Side-chain recognition between a nanobody and an HNH endonuclease

The target was an HNH endonuclease, or possibly a single domain of one; enzymes of this family cut nucleic acids.

Target sequence: MARPSGPKTRNSGQWSESKFNSFIRNQLRGATRKWGPISQVKKEANISRGNYKCAGCGEIVPPTIKVGRKRMNNVFVDHIEPIVDPKVGFTSFDDYIDRMFCEKDNLQLLCGPCHDVKSMQERQTAKERRQGEKDGS

The starting binder was a nanobody (VHH) of 117 residues: QVQLVESGGGLVQSGDSLRLSCTASGRTFRRLNFGWYRQAPGKRRELVADIFNIGITNYADSVKGRFTISRDNTKDTVYLQMNSLKPEDTAVYYCNAELVALREQYWGKGTQVTVSS

Structure prediction before any mutation:
Amino acid sequence: MARPSGPKTRNSGQWSESKFNSFIRNQLRGATRKWGPISQVKKEANISRGNYKCAGCGEIVPPTIKVGRKRMNNVFVDHIEPIVDPKVGFTSFDDYIDRMFCEKDNLQLLCGPCHDVKSMQERQTAKERRQGEKDGS
Amino acid sequence: QVQLVESGGGLVQSGDSLRLSCTASGRTFRRLNFGWYRQAPGKRRELVADIFNIGITNYADSVKGRFTISRDNTKDTVYLQMNSLKPEDTAVYYCNAELVALREQYWGKGTQVTVSS
């Protein structure tokens, strides 16, 4: 396990501190839907109706794609420097909020495949950090 | 503003290797997509390779398998490793950067690569 629960001191004894922090972080992620720079970056990446430029591969992509019988979102506004630095991990809510509600110069539009590539890279970096912490160095 | 400084060009023999470097000034390196272009006398400037901020790379057909583009975010530097050089690779090589959020492009002054037979 990467993170033990710890004592349950929150929510009338129902939640650990870790659980409480996850709850708050999830609520803040929801608030990004109202953050103006995110909408502005998506609008600016729209070259013409149905055509978005992906900053990760340079291709022009549609905003949705068919996967089987469902239509899925294919454009994502990505934090270039991620909300949580994978080399460091979560530090404080002040830093988390500052990184999450950044300005346009730290935002880019990615297609689904490029968003997945970046997410995998960030997860791998975080995995290596956690392994280094366990090794004591 | 972004400034790009290329280095590593020179005169080499056919079959040799050479590594070009492009160092970008400023804190915006992670927010840049880069490309190496070349221009031989009497020819149009052409894309050789590019690398996006997430690490995706593309190569011109003429250099695939011989050239490798890479980036080092800790040194704010992009590299072009050129192996098995041919006289046809002779050109001025230019570093290009695009600041993703502002769609601004920046160019280095270029570095000469000359491959003799």

Both chains are numbered sequentially, without an antibody numbering scheme. All structures and binding outcomes described here were computed, and none was measured.

The site on the target included a loop running from A55 to C57, strand residues such as G58 and Q108, loop residues I80, E81 and K104 to N106, and helical surfaces around E44 and from C114 to Q121. In the starting model, the binder's CDR1 loop faced I80, E81 and D105, and its N33 hydrogen-bonded to the backbone of target A55. CDR2 lay across G56 and extended to the C114 helix, while CDR3 reached D105 and E44. A script chose the edits, making each variant from the best design so far.

1. The first variant was R27K/R30K/L102I. Binder R30, in CDR1, lay near the like charge of target K87, while R27 in CDR1 and L102 in CDR3 had no steady contact with the target. Following these edits, the binder was predicted to bind more tightly. K30 packed against target E81 and formed a salt bridge with it, whereas K27 and I102 made no lasting contact. Exchanging a repulsion for an attraction was a plausible reason for the gain, although no edit was tested alone. All three were carried forward.

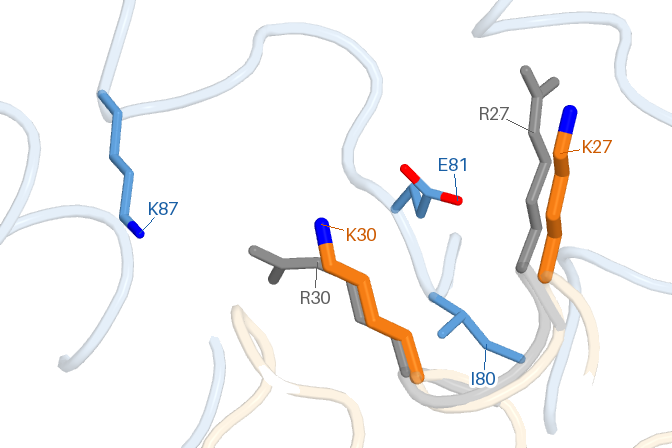
R30K and R27K near target I80, E81 and K87, with old side chains in gray, new ones in orange and target residues in blue. Only one of the repeated predictions is pictured each time, with dashes for its possible hydrogen bonds; the text goes by what most predictions agree on, which may be fewer bonds.

2. N53T replaced a CDR2 asparagine that hydrogen-bonded to target Q108. The modeled complex suggested that this edit greatly loosened binding relative to the best design so far. Threonine kept a hydrogen bond to Q108, and binder I54 even gained packing against target V117, so the contacts did not explain the loss. N53 was retained.

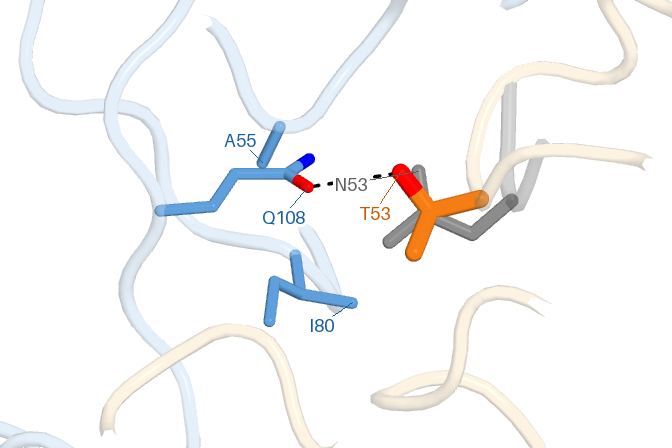
N53T with target A55, I80 and Q108.

3. E98L/R103L removed opposite charges from CDR3. Binder E98 had grazed target K53, and R103 had lightly touched E44, I47 and K53. The pair of edits was predicted to impair binding severely. L98 had no steady contact, and L103 only brushed E44. Charged side chains can attract partners without packing closely, so leucines may have been a poor match for this polar edge of the site. The loss could not be assigned to either edit, and both were dropped.

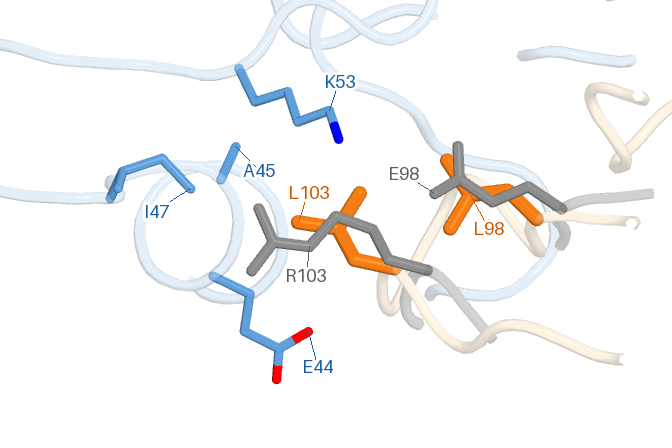
R103L and E98L with target E44, A45, I47 and K53.

4. I54D changed a CDR2 isoleucine that packed against target G56, C114 and K118 and hydrogen-bonded through its backbone to Q121. Predicted binding after this edit was, tentatively, much reduced. The variant could not be placed on the target with confidence, so its contacts were unknown. A carboxylate is costly to remove from water and was presumably a poor substitute for a hydrocarbon side chain here, even with target K118 nearby. I54 stayed.

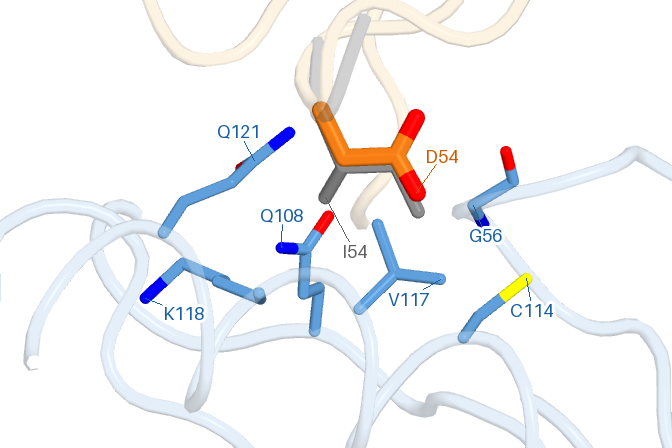
I54D, with the variant laid onto the earlier design's pose, beside target G56, Q108, C114, V117, K118 and Q121.

5. F52W enlarged the CDR2 ring that lay on target G56, C57 and G58. With this edit, the binder ranked far below the best design so far in predicted binding. No reliable binding arrangement emerged. Glycines leave the main chain exposed for a flat ring to rest on, and the larger indole may have fitted that surface less well than a phenyl ring did. F52 was kept.

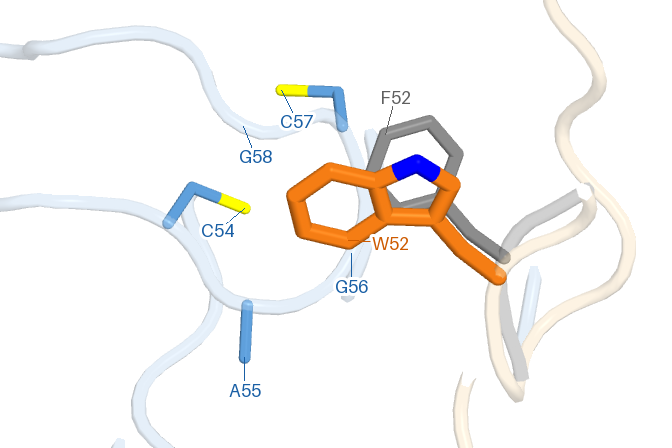
F52W with the target segment from C54 to G58.

6. N58K placed a lysine in CDR2 where the asparagine had made no steady contact. The resulting binder was expected to bind more avidly than the best design so far. K58 formed a salt bridge with target E59 and a hydrogen bond to the backbone of C57. Its length and positive charge apparently let it reach partners that asparagine had left unused. As the only change, N58K could be credited with the predicted gain, and it was carried forward.

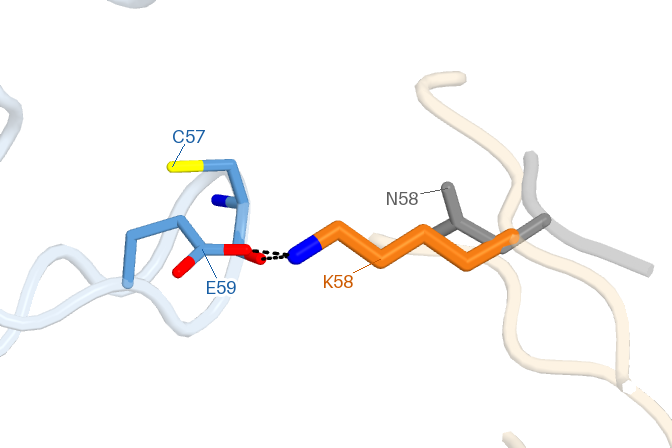
N58K with target C57 and E59.

7. F52Y/I56L/K58N altered three CDR2 positions. Binder F52 had rested on target G56 to G58, I56 had skimmed G56, C57 and C114, and K58 had engaged C57 and E59. Following these edits, the binder was predicted to bind less tightly. Y52 kept the ring packing and added a hydrogen bond to the C57 backbone, and L56 packed on C57, but N58 lost the lysine's interactions. Undoing the previous gain could have accounted for the decline, leaving the merits of Y52 and L56 unresolved. None of the edits was kept.

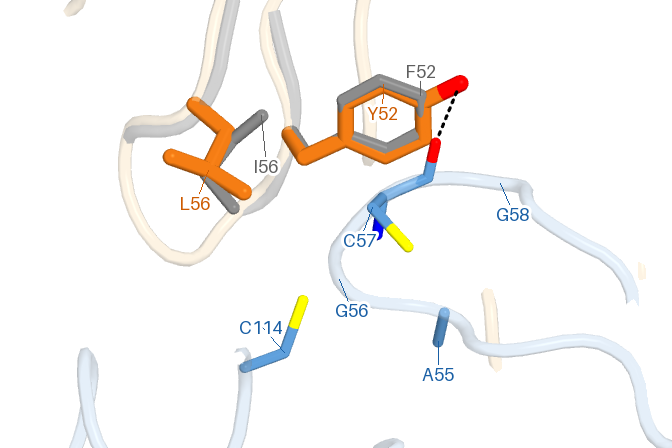
F52Y and I56L with target A55, G56, C57, G58 and C114.

8. I54L/R103K combined two conservative edits. Binder I54 had contacted target G56, C114, K118 and Q121, while R103 now hydrogen-bonded to the backbone of E44. The modeled complex suggested that the pair loosened binding markedly. K103 preserved the bond to E44. L54 packed on L110, C114 and K118 but lost both the G56 contact and the backbone bond to Q121. This pointed to the branching of residue 54 as the likelier cause, though the edits were not separated. Both were discarded.

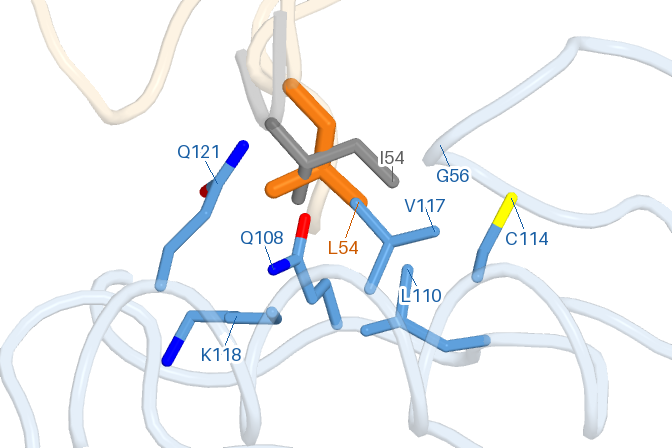
I54L with target G56, Q108, L110, C114, V117, K118 and Q121.

9. N53Y put an aromatic ring in place of the binder asparagine bonded to target Q108. This edit was expected to impair binding greatly. Y53 packed against I80, Q108, L110 and K118, but the hydrogen bond disappeared, and binder R31 and A101 both lost their packing on target D105. The bulky ring may have gained its contacts by displacing neighboring loops. N53 again remained.

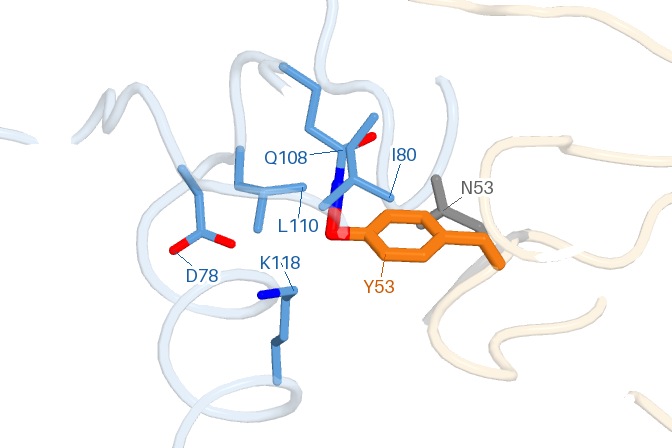
N53Y with target D78, I80, Q108, L110 and K118.

10. N53T/V100P/A101S joined the earlier threonine edit to two in CDR3. Binder N53 had bonded to target Q108, V100 had packed on A55, and A101 on D105. Predicted binding after these edits was, tentatively, about unchanged. T53 kept the Q108 bond and packed on I80, P100 stayed on A55, and S101 packed on K104 and hydrogen-bonded to its backbone. Binder L99 gained packing on D105, while R31 lost its packing and backbone bond there. Since N53T alone had been predicted to be very costly, the CDR3 edits may have compensated for it. With no net gain, the variant was set aside.

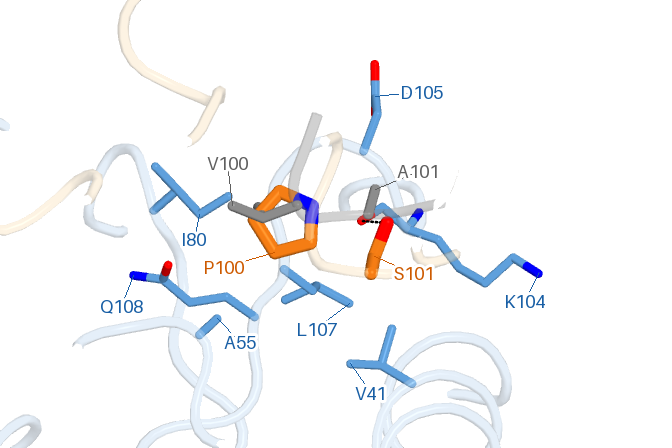
A101S and V100P with target V41, A55, I80, K104, D105, L107 and Q108.

11. F52D/V100I changed the binder ring lying on target G56 to G58 and the valine touching A55. With these edits, the binder's predicted affinity fell far below that of the best design so far. Its position on the target was too uncertain for contacts to be read. Replacing a broad nonpolar face with a small charged group seemed more disruptive than lengthening valine to isoleucine, but neither change was tested alone. Neither was adopted.

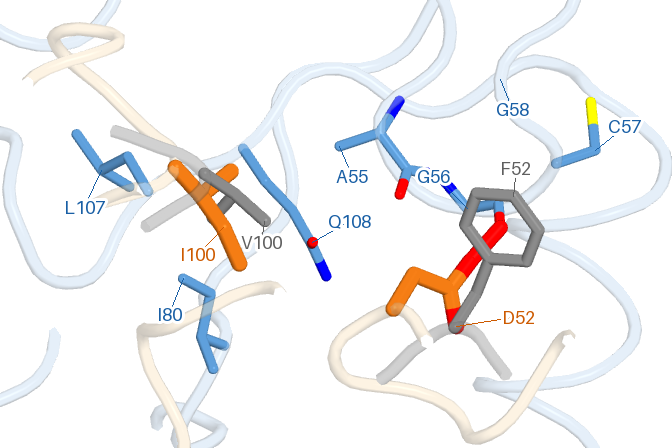
F52D and V100I with target A55 to G58, I80, L107 and Q108.

12. R31S/F52W paired a CDR1 edit with tryptophan in place of the ring on target G56 to G58. Binder R31 had packed on I80, D105 and N106, with a salt bridge to D105 and a hydrogen bond to its backbone. This binder was expected to bind far less avidly than the best design so far. W52 did settle on G56 to G58 this time, but S31 only grazed I80 and D105. Binder K58 lost its bond to C57, A101 moved from D105 to K104, and V100 gained Q108. Serine was probably too small to cover the arginine's patch, although F52W had fared poorly even alone. Both edits were dropped.

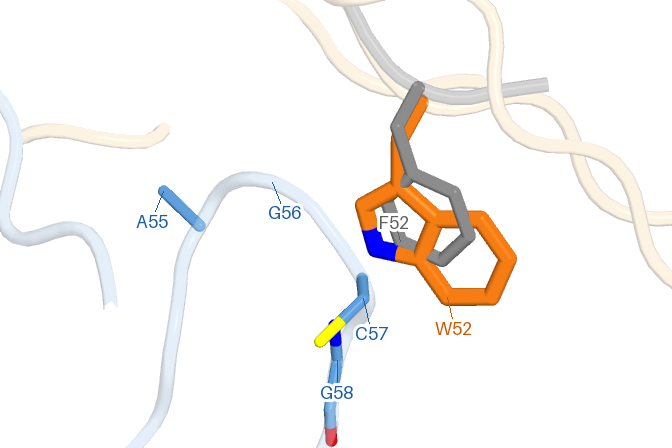
F52W with target A55, G56, C57 and G58.

13. I54Y replaced the binder isoleucine that contacted target G56, C114, K118 and Q121. Following this edit, the binder was predicted to bind much less tightly. Y54 packed on G56, L110, C114 and V117 and hydrogen-bonded to the C114 backbone, and binder V100 gained packing on Q108. However, the K118 contact and the backbone bond to Q121 were gone, as the latter had been with leucine. The position seemed to depend on isoleucine's shape more than on added contact, and I54 was retained.

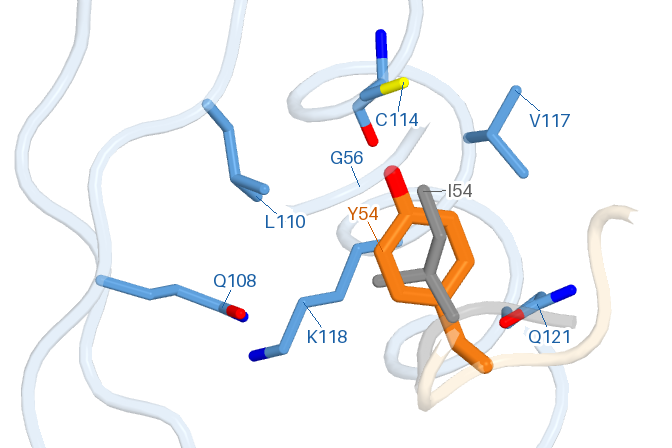
I54Y with target G56, Q108, L110, C114, V117, K118 and Q121.

14. K30R/N53T/R103G changed a residue in each CDR. Binder K30 by now only brushed target I80 and E81, N53 bonded to Q108, and R103 to the E44 backbone. The modeled complex suggested that these edits loosened binding. R30 again lay near the positive charge of K87, T53 kept the Q108 bond, and G103 made no steady contact. Any of the three could have contributed, and the contacts did not explain why the loss was smaller than with N53T alone. The variant was not carried forward.

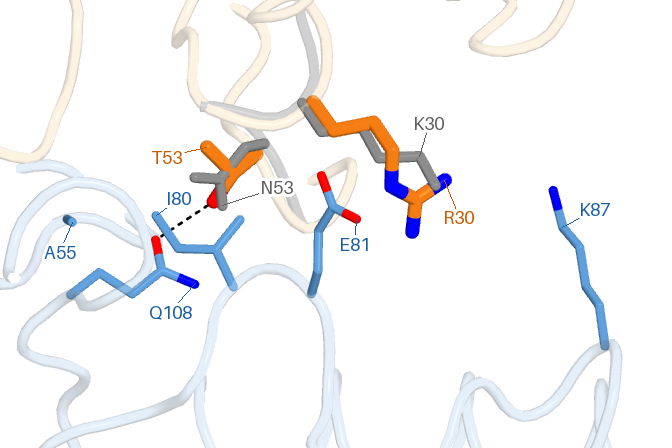
K30R and N53T with target A55, I80, E81, K87 and Q108.

15. R31Y/R103Q replaced two binder arginines. R31 had packed on target I80, D105 and N106 and made polar bonds to D105, while R103 had bonded to the E44 backbone. Together these edits were predicted to improve binding. Y31 covered the same patch without the polar bonds, and Q103 lightly touched E44, A45 and K53. Binder K27 now formed a salt bridge with D105, V100 packed on Q108, and A101 on K104. Tyrosine may have supplied the necessary bulk while K27 took over the charge pairing, though neither edit was isolated. Both were kept.

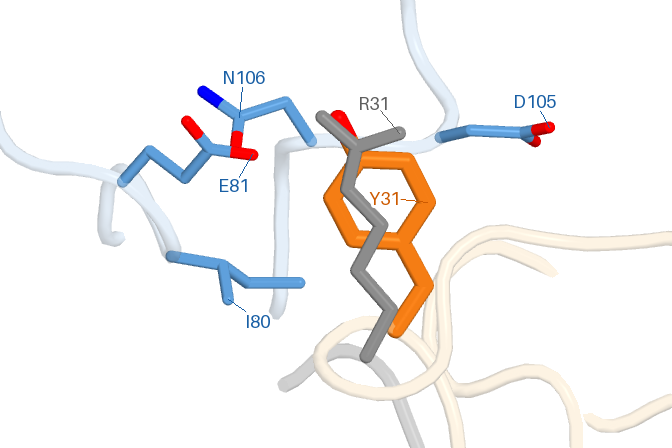
R31Y with target I80, E81, D105 and N106.

This last variant was the best overall. It differed from the start by R27K/R30K/R31Y/N58K/L102I/R103Q and was predicted to bind far better, with a confidently modeled interface.

Final sequence: QVQLVESGGGLVQSGDSLRLSCTASGKTFKYLNFGWYRQAPGKRRELVADIFNIGITKYADSVKGRFTISRDNTKDTVYLQMNSLKPEDTAVYYCNAELVAIQEQYWGKGTQVTVSS

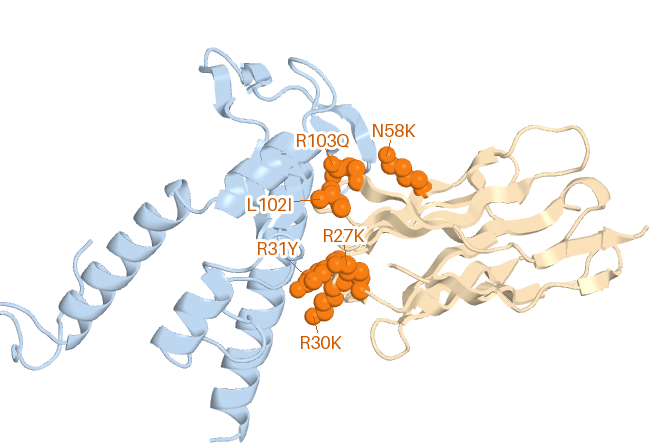
The whole final complex, with the target in pale blue, the binder in pale orange and side chains that differ from the start as orange spheres.

Against this target, the predictions favored a closely fitted CDR2: phenylalanine at binder position 52 on target G56 to G58, asparagine at 53 bonded to Q108, and isoleucine at 54 against G56 and the C114 helix, with its backbone bonded to Q121. Lysine at 58, reaching target C57 and E59, gave the only predicted gain traceable to a single edit. In CDR1, the models favored a large side chain at 31 over target I80, D105 and N106, with a positive partner for D105 either there or at 27, while N33 held the A55 backbone. In the final CDR3, binder E98 paired with target K53, and nonpolar V100, A101 and I102 covered A55, Q108, K104, D105 and E44. Position 103 did not require a positive charge.

The predictions disfavored tryptophan at 52, tyrosine or an unaccompanied threonine at 53, and aspartate or tyrosine at 54. Aspartate at 52, leucine at 54, serine at 31, arginine at 30 and paired leucines at 98 and 103 were also suspect, though judged only alongside other edits. Overall, the models favored preserving the shapes at the center of the interface and matching charges around its rim.